The site on this PIN domain-containing protein from Cyclobacteriaceae mixes aromatic and aliphatic side chains with charged ones. A binder must therefore cover the nonpolar surface without stranding the polar groups that it shields from water. The starting point was a 70-residue minibinder with an N-terminal loop and two helices. All structures and outcomes here are model predictions, untested by experiment.

Target sequence: MIVPDTNIWIEFFKQSDHITPQIKDLLKHRQIATLEPIFSELIYGVRTNDEKEIVLSYWRILPKLNFSLLKAAEFANSNNYLNLGIGLIDAVIIEPVISNNLKLWTLDKKISRVVDAQFLY

Starting binder: MIEDASDYLSDEDFVELFELLGDTYQLAYKIREKRKNGEPIDPDEEERLPRLKRKASKLFKKFKRKKEQQ

Folding the sequences together gives this model.
Amino acid sequence: MIVPDTNIWIEFFKQSDHITPQIKDLLKHRQIATLEPIFSELIYGVRTNDEKEIVLSYWRILPKLNFSLLKAAEFANSNNYLNLGIGLIDAVIIEPVISNNLKLWTLDKKISRVVDAQFLY
Amino acid sequence: MIEDASDYLSDEDFVELFELLGDTYQLAYKIREKRKNGEPIDPDEEERLPRLKRKASKLFKKFKRKKEQQ
């Protein structure tokens, strides 16, 4: 299963020619999972009630990973994410993807340089 | 530890709902950006948005009914 990060979802919502076909293919095979921190960032950024309702609808139907703030913080500390410029919210996304042996889909090069290739899409 | 609500929809209904939500968001976003920039809204787009929302709502209610039967 693949976990698109917040920026991938934003590009999908903007009708990116590159991202949209890949999302549709993964969806057809039920290969998309998500996390509450990702959809919290999306909700924080919406500007209209219509956009909010749609983001919440996706949240209700998508497979979701569980996560722990303290477990993610300990993981980030052990991997020196602070000095690598990786924030706590990114760690809360990264840790459950790794611990569930899934793949993170990200446009952030800081993340993709730090996370082992086996956990990247 | 993956929570999955998709067990209550057929694969066809799940894909249809996902695509419809995407089409609806993308149209709502386009209309919002036009209003922000002072651009005129295409009458076809303005009429299409509530139609997409109704269609998505109908399919989403089918999902809720199946979930409640479980």

Every substitution was made in the binder, and each design was compared with the baseline, the best sequence up to that point.

## Design 1: D7W

Binder D7, in the loop, only grazed target R30. D7W did not move predicted binding and was not kept. The tryptophan found no stable partner, which suggested that its added surface went unused.

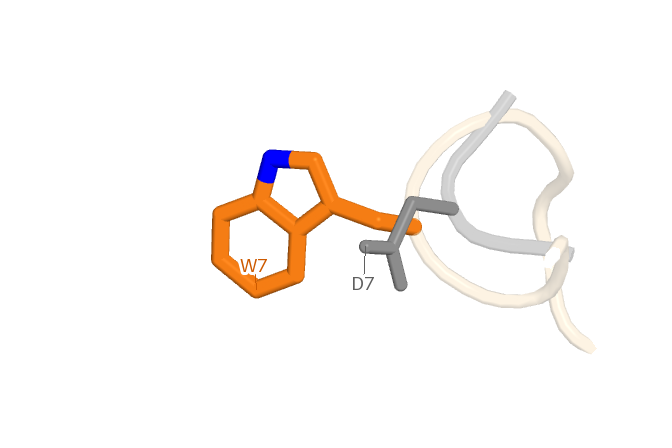
D7W, with no target residue near enough to draw; close-ups show old side chains in gray, new ones in orange and target residues in blue. These views use one predicted model apiece and draw its polar contacts as dashes; the description keeps to bonds found in a majority of the models.

## Design 2: A28L

Binder A28, in helix 1, had no consistent target contact. The modelled interaction benefited greatly from A28L, which became the baseline. The leucine packed against target D50 and E51, probably covering nonpolar parts of these acidic residues that alanine was too short to reach.

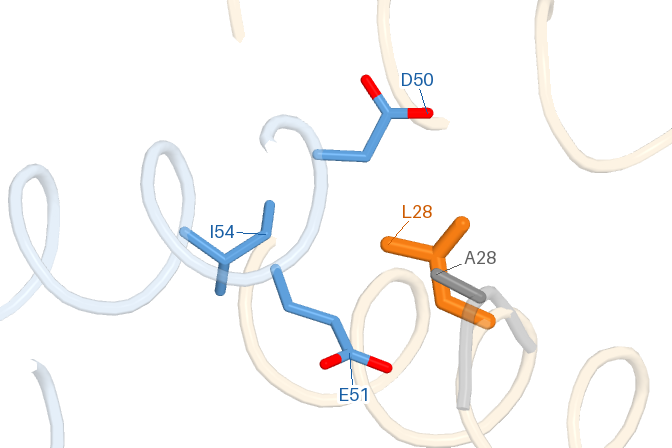
A28L with target D50, E51 and I54.

## Design 3: I2E + Q26I

Binder I2, in the loop, lay against target K64 and L65. Binder Q26, in helix 1, hydrogen-bonded to the backbone of target F12 and touched F13 and Q15.

Introducing I2E + Q26I gave a large decline in predicted binding, and both were discarded. The glutamate made no lasting contact, and the isoleucine retained only target Q15. Lost packing at either position could have been responsible.

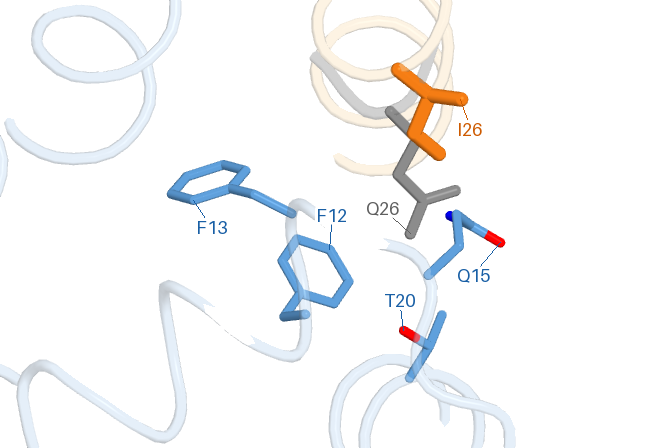
Q26I with target F12, F13, Q15 and T20.

## Design 4: A5I + L21F

Binder A5, in the loop, touched target I61 and shared a backbone hydrogen bond with it. Binder L21, in helix 1, rested on target I54, S57 and Y58.

Put simply, A5I + L21F was predicted to make the binder stick less tightly, so the baseline stood. The isoleucine kept the packing but lost the hydrogen bond, while the phenylalanine exchanged target I54 for I61. Extra bulk at either position may have disturbed the fit.

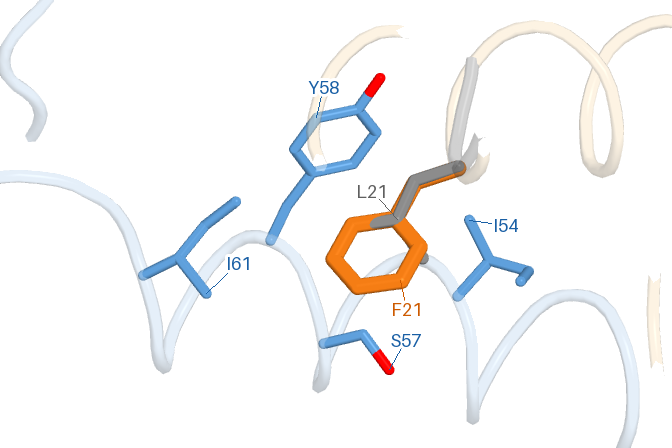
L21F with target I54, S57, Y58 and I61.

## Design 5: S6D + L17E

In the baseline, binder loop residue S6 only brushed target R30, and L17 in helix 1 packed against target I61.

Following S6D + L17E, the binder was expected to bind less tightly, and neither was retained. The aspartate made only marginal contacts, and binder A5 lost its hold on target I61. The glutamate still met I61, plausibly an unfavorable neighbor for a charge, although its effect was not isolated.

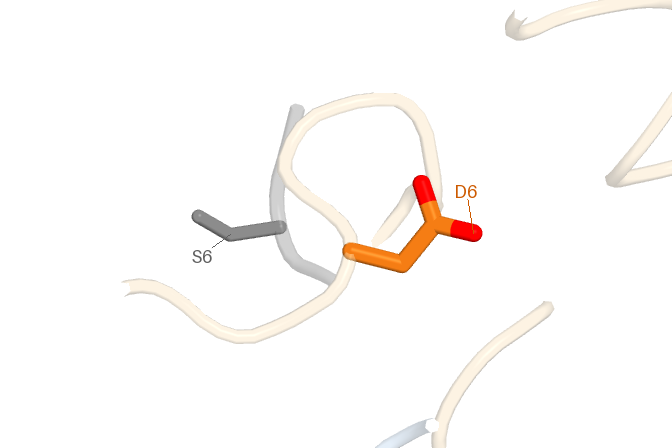
S6D, with the old binder superimposed on the new pose and no target residue near enough to draw.

## Design 6: M1N + A5D

Binder M1 lay loosely beside target K64, L65 and N66, while A5 was packed and backbone-bonded to target I61. M1N + A5D improved predicted binding and became the baseline.

Binder N1 formed hydrogen bonds involving the backbone with target N66 and N100, whereas D5 gave up I61 and merely skimmed target R60. Binder S6 and L9 regained hydrogen bonds to target R30. A better-seated loop was a likely explanation, but neither substitution could be credited alone.

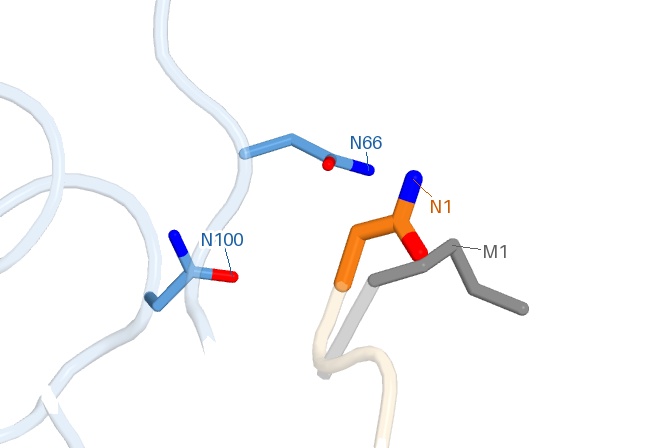
M1N with target N66 and N100.

## Design 7: L9Y + F60W

Binder L9 hydrogen-bonded to target R30 through the backbone, and F60, in helix 2, covered target S57, R60 and I61. The predicted interaction suffered badly with L9Y + F60W, and the pair was dropped.

The tyrosine lost the hydrogen bond, the tryptophan lost target S57, and binder F63 left target I61. Either larger ring may have been difficult to accommodate.

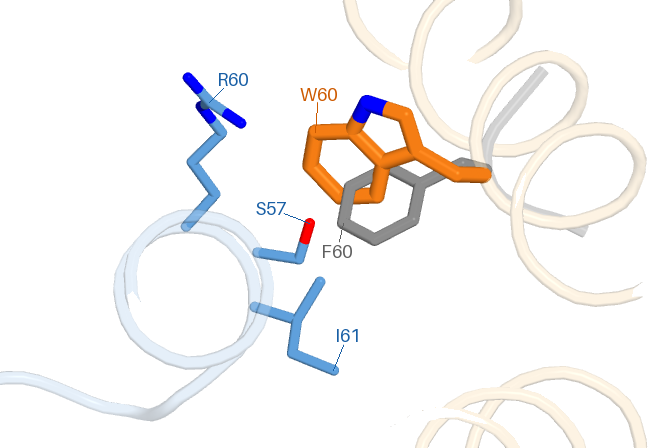
F60W with target S57, R60 and I61.

## Design 8: N1R + L9R

Binder N1 tied the loop to target N66 and N100, and L9 tied it to target R30. Introducing N1R + L9R produced a steep fall in computed binding, leaving the baseline unchanged.

Neither arginine preserved those hydrogen bonds, and binder S6 also lost its backbone bond to R30. Added positive charge near target K64 and R30 may have unsettled the loop.

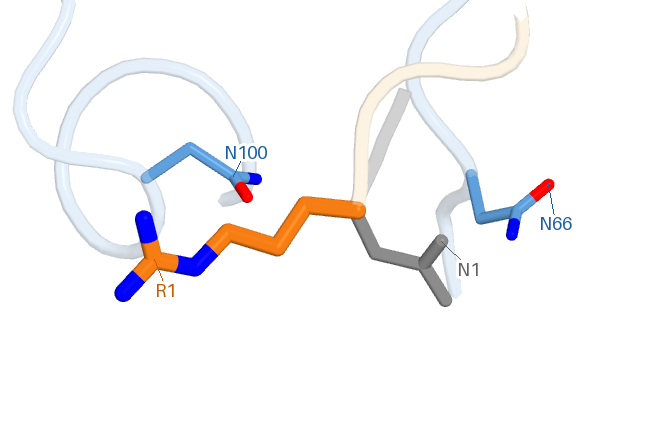
N1R with target N66 and N100.

## Design 9: F63W

Binder F63, in helix 2, leaned on target R60 and I61. With F63W, the binder was predicted to stick about as tightly as before, and phenylalanine was retained. The tryptophan met the same two residues, so the larger ring apparently added little useful packing.

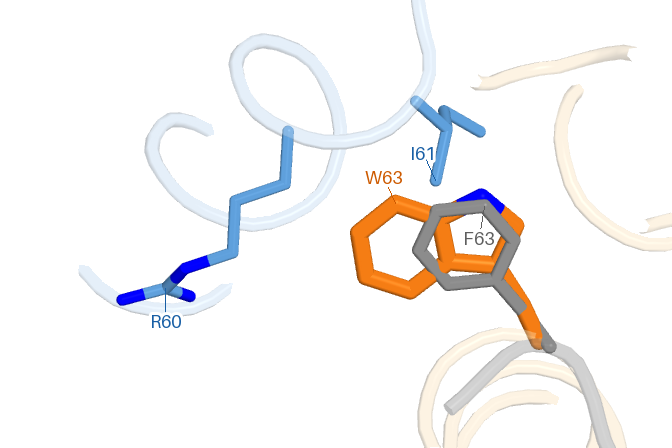
F63W with target R60 and I61.

## Design 10: Q26Y

Binder Q26 still hydrogen-bonded to the backbone of target F12 and touched F13 and Q15. Following Q26Y, the binder was expected to bind about as tightly as the baseline, which stayed in place.

The tyrosine packed against target K14 and Q15, and binder D23 gained a hydrogen bond to Q15. These contacts may have offset the lost bond to F12, a compensation not seen with isoleucine in design 3.

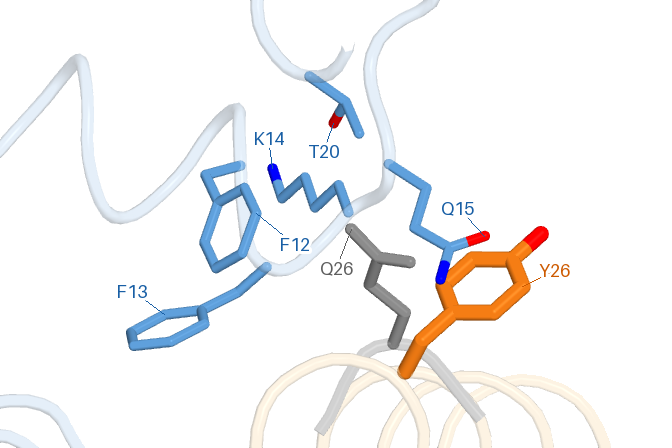
Q26Y with target F12, F13, K14, Q15 and T20.

## Design 11: Q26Y + F60M

Here the substitution of binder Q26, beside target F12, F13 and Q15, was paired with that of F60, which lay over target S57, R60 and I61. Q26Y + F60M improved modelled binding, and both entered the baseline.

The tyrosine sat as in design 10, and the methionine kept all three partners of the phenylalanine. Since Q26Y alone was neutral, the gain pointed to F60M, at least alongside tyrosine. The contacts did not explain it, although a flexible chain may have fitted better than a rigid ring.

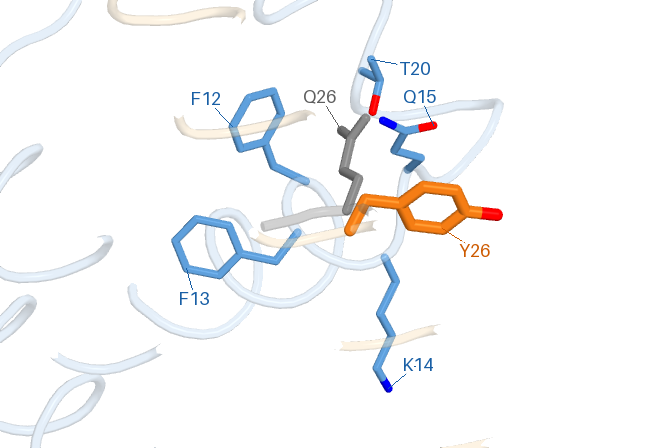
Q26Y with target F12, F13, K14, Q15 and T20.

## Design 12: F63W

Binder F63, now next to M60, still touched target R60 and I61. The predicted interaction was essentially unaffected by F63W, which was not adopted. The tryptophan kept the same partners. Binder D5 gained a salt bridge to target K64 and S6 a backbone bond to target I61, without evident net benefit.

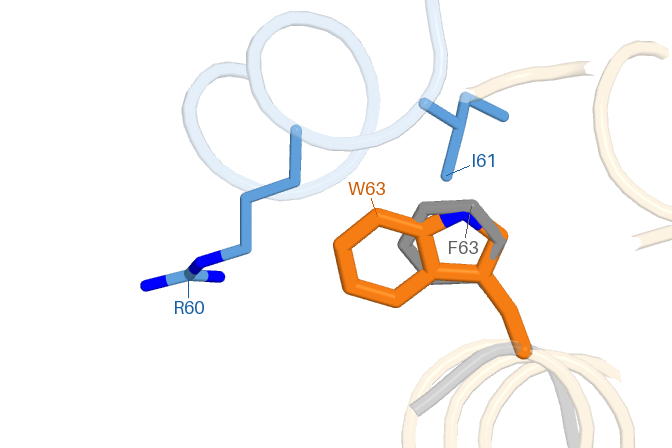
F63W with target R60 and I61.

## Design 13: E3N + Y29I

Binder E3 paired its backbone with that of target K64, and Y29, in helix 1, packed against K14 of the target. Introducing E3N + Y29I brought no clear shift in predicted binding, and the baseline was kept.

The asparagine preserved the backbone bond, which needs no particular side chain. The isoleucine held target K14 and also reached E51, suggesting that a ring was not essential there.

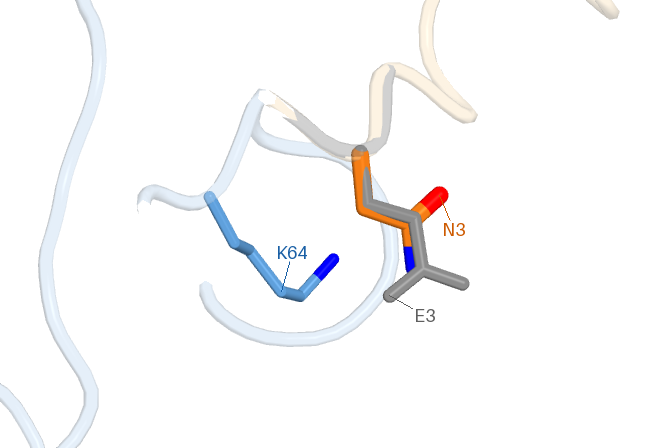
E3N with target K64.

## Design 14: L9W + F18R

Binder L9 made its backbone bond to target R30. Binder F18, in helix 1, nestled among target W9, F12, I23, L27, I32, Y58 and L62.

L9W + F18R was predicted to make the binder stick far less tightly and was rejected. The arginine kept a backbone hydrogen bond to target Y58 but packed only against L27 and K28. The tryptophan moved onto target I61, and binder positions 6, 9 and 10 lost their bonds to R30. Both the vacated hydrophobic pocket and the loosened loop were plausible causes.

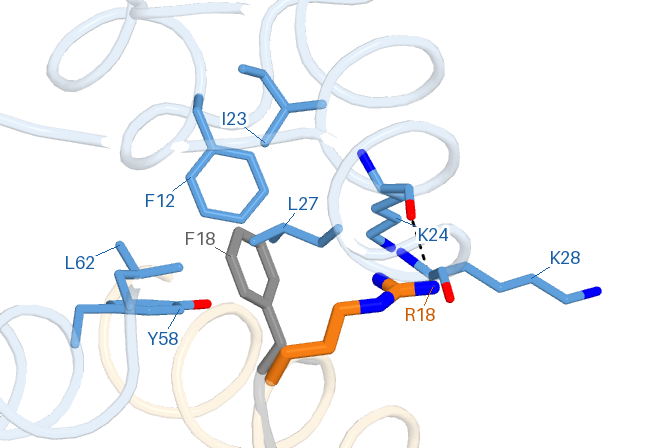
F18R with target F12, I23, K24, L27, K28, Y58 and L62.

## Design 15: S6D + L21I

Binder S6 now hydrogen-bonded to target R30 through both backbone and side chain, and L21 packed against target I54, S57 and Y58.

Following S6D + L21I, the binder was expected to bind much less tightly, and the pair was set aside. The complex could not be modelled reliably, so the new contacts and the cause remained uncertain.

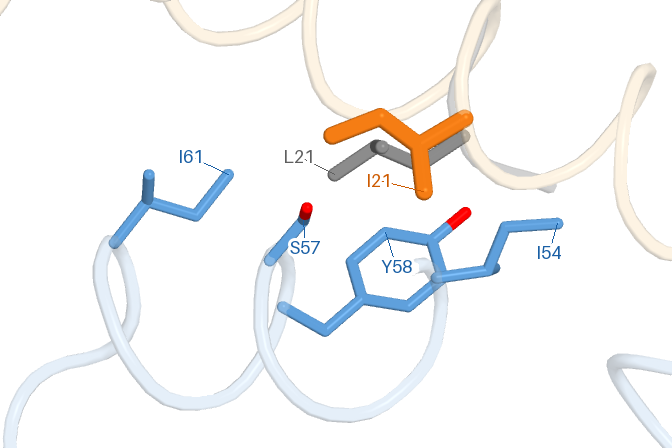
L21I with target I54, S57, Y58 and I61.

## Design 16: Y25F + L28M

In helix 1, binder Y25 contacted target F13, E51, I54 and V55, and L28 contacted target D50 and E51. Y25F + L28M did not appreciably move predicted binding and was not carried forward.

The phenylalanine lost target V55, while the methionine added I54. Both positions apparently tolerated similar nonpolar side chains, although opposing effects could have cancelled.

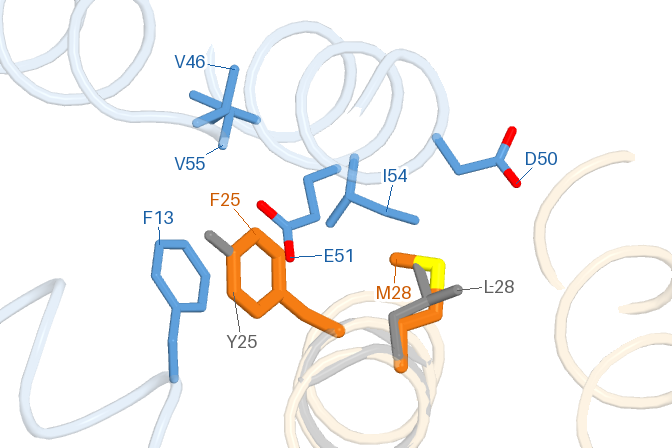
Y25F + L28M with target F13, V46, D50, E51, I54 and V55.

## What the predictions favor

The best sequence was design 11, carrying M1N + A5D + Q26Y + A28L + F60M. Its interface was modelled with confidence, and it was predicted to bind far better than the starting binder.

Final binder: NIEDDSDYLSDEDFVELFELLGDTYYLLYKIREKRKNGEPIDPDEEERLPRLKRKASKLMKKFKRKKEQQ

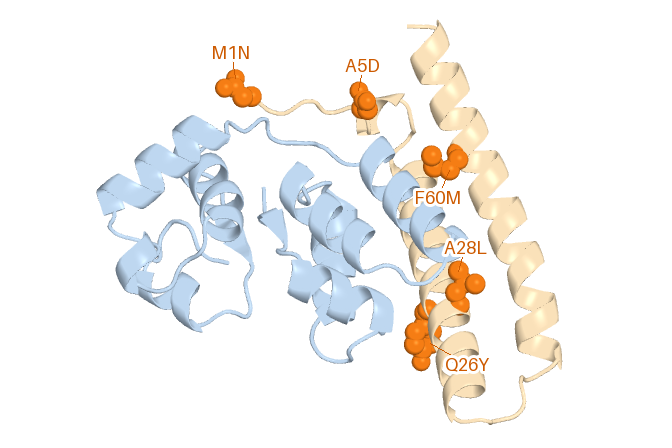
The final complex, with the target in pale blue, the binder in pale orange and side chains that differ from the start as orange spheres.

The predictions favored a nonpolar face on binder helix 1: F18 in the pocket around target F12, L27 and Y58, L17 against target I61, L21 against target I54 and Y58, and a ring at position 25 near target F13. The clearest single gain came from leucine at binder position 28, beside target D50 and E51. In helix 2, methionine at position 60 was preferred over target S57, R60 and I61, in combination with binder Y26.

The binder loop fared best with N1 and D5 together and with I2, S6 and L9 retained, holding backbone bonds to target K64 and N66 and several hydrogen bonds to target R30. Tryptophan at binder position 7 or 63 offered no predicted gain. The changes to avoid, though tested only in pairs, were charges at binder positions 2, 6, 17 and 18, arginine at position 1, bulky replacements of L9, substitutions of L21, and tryptophan at position 60.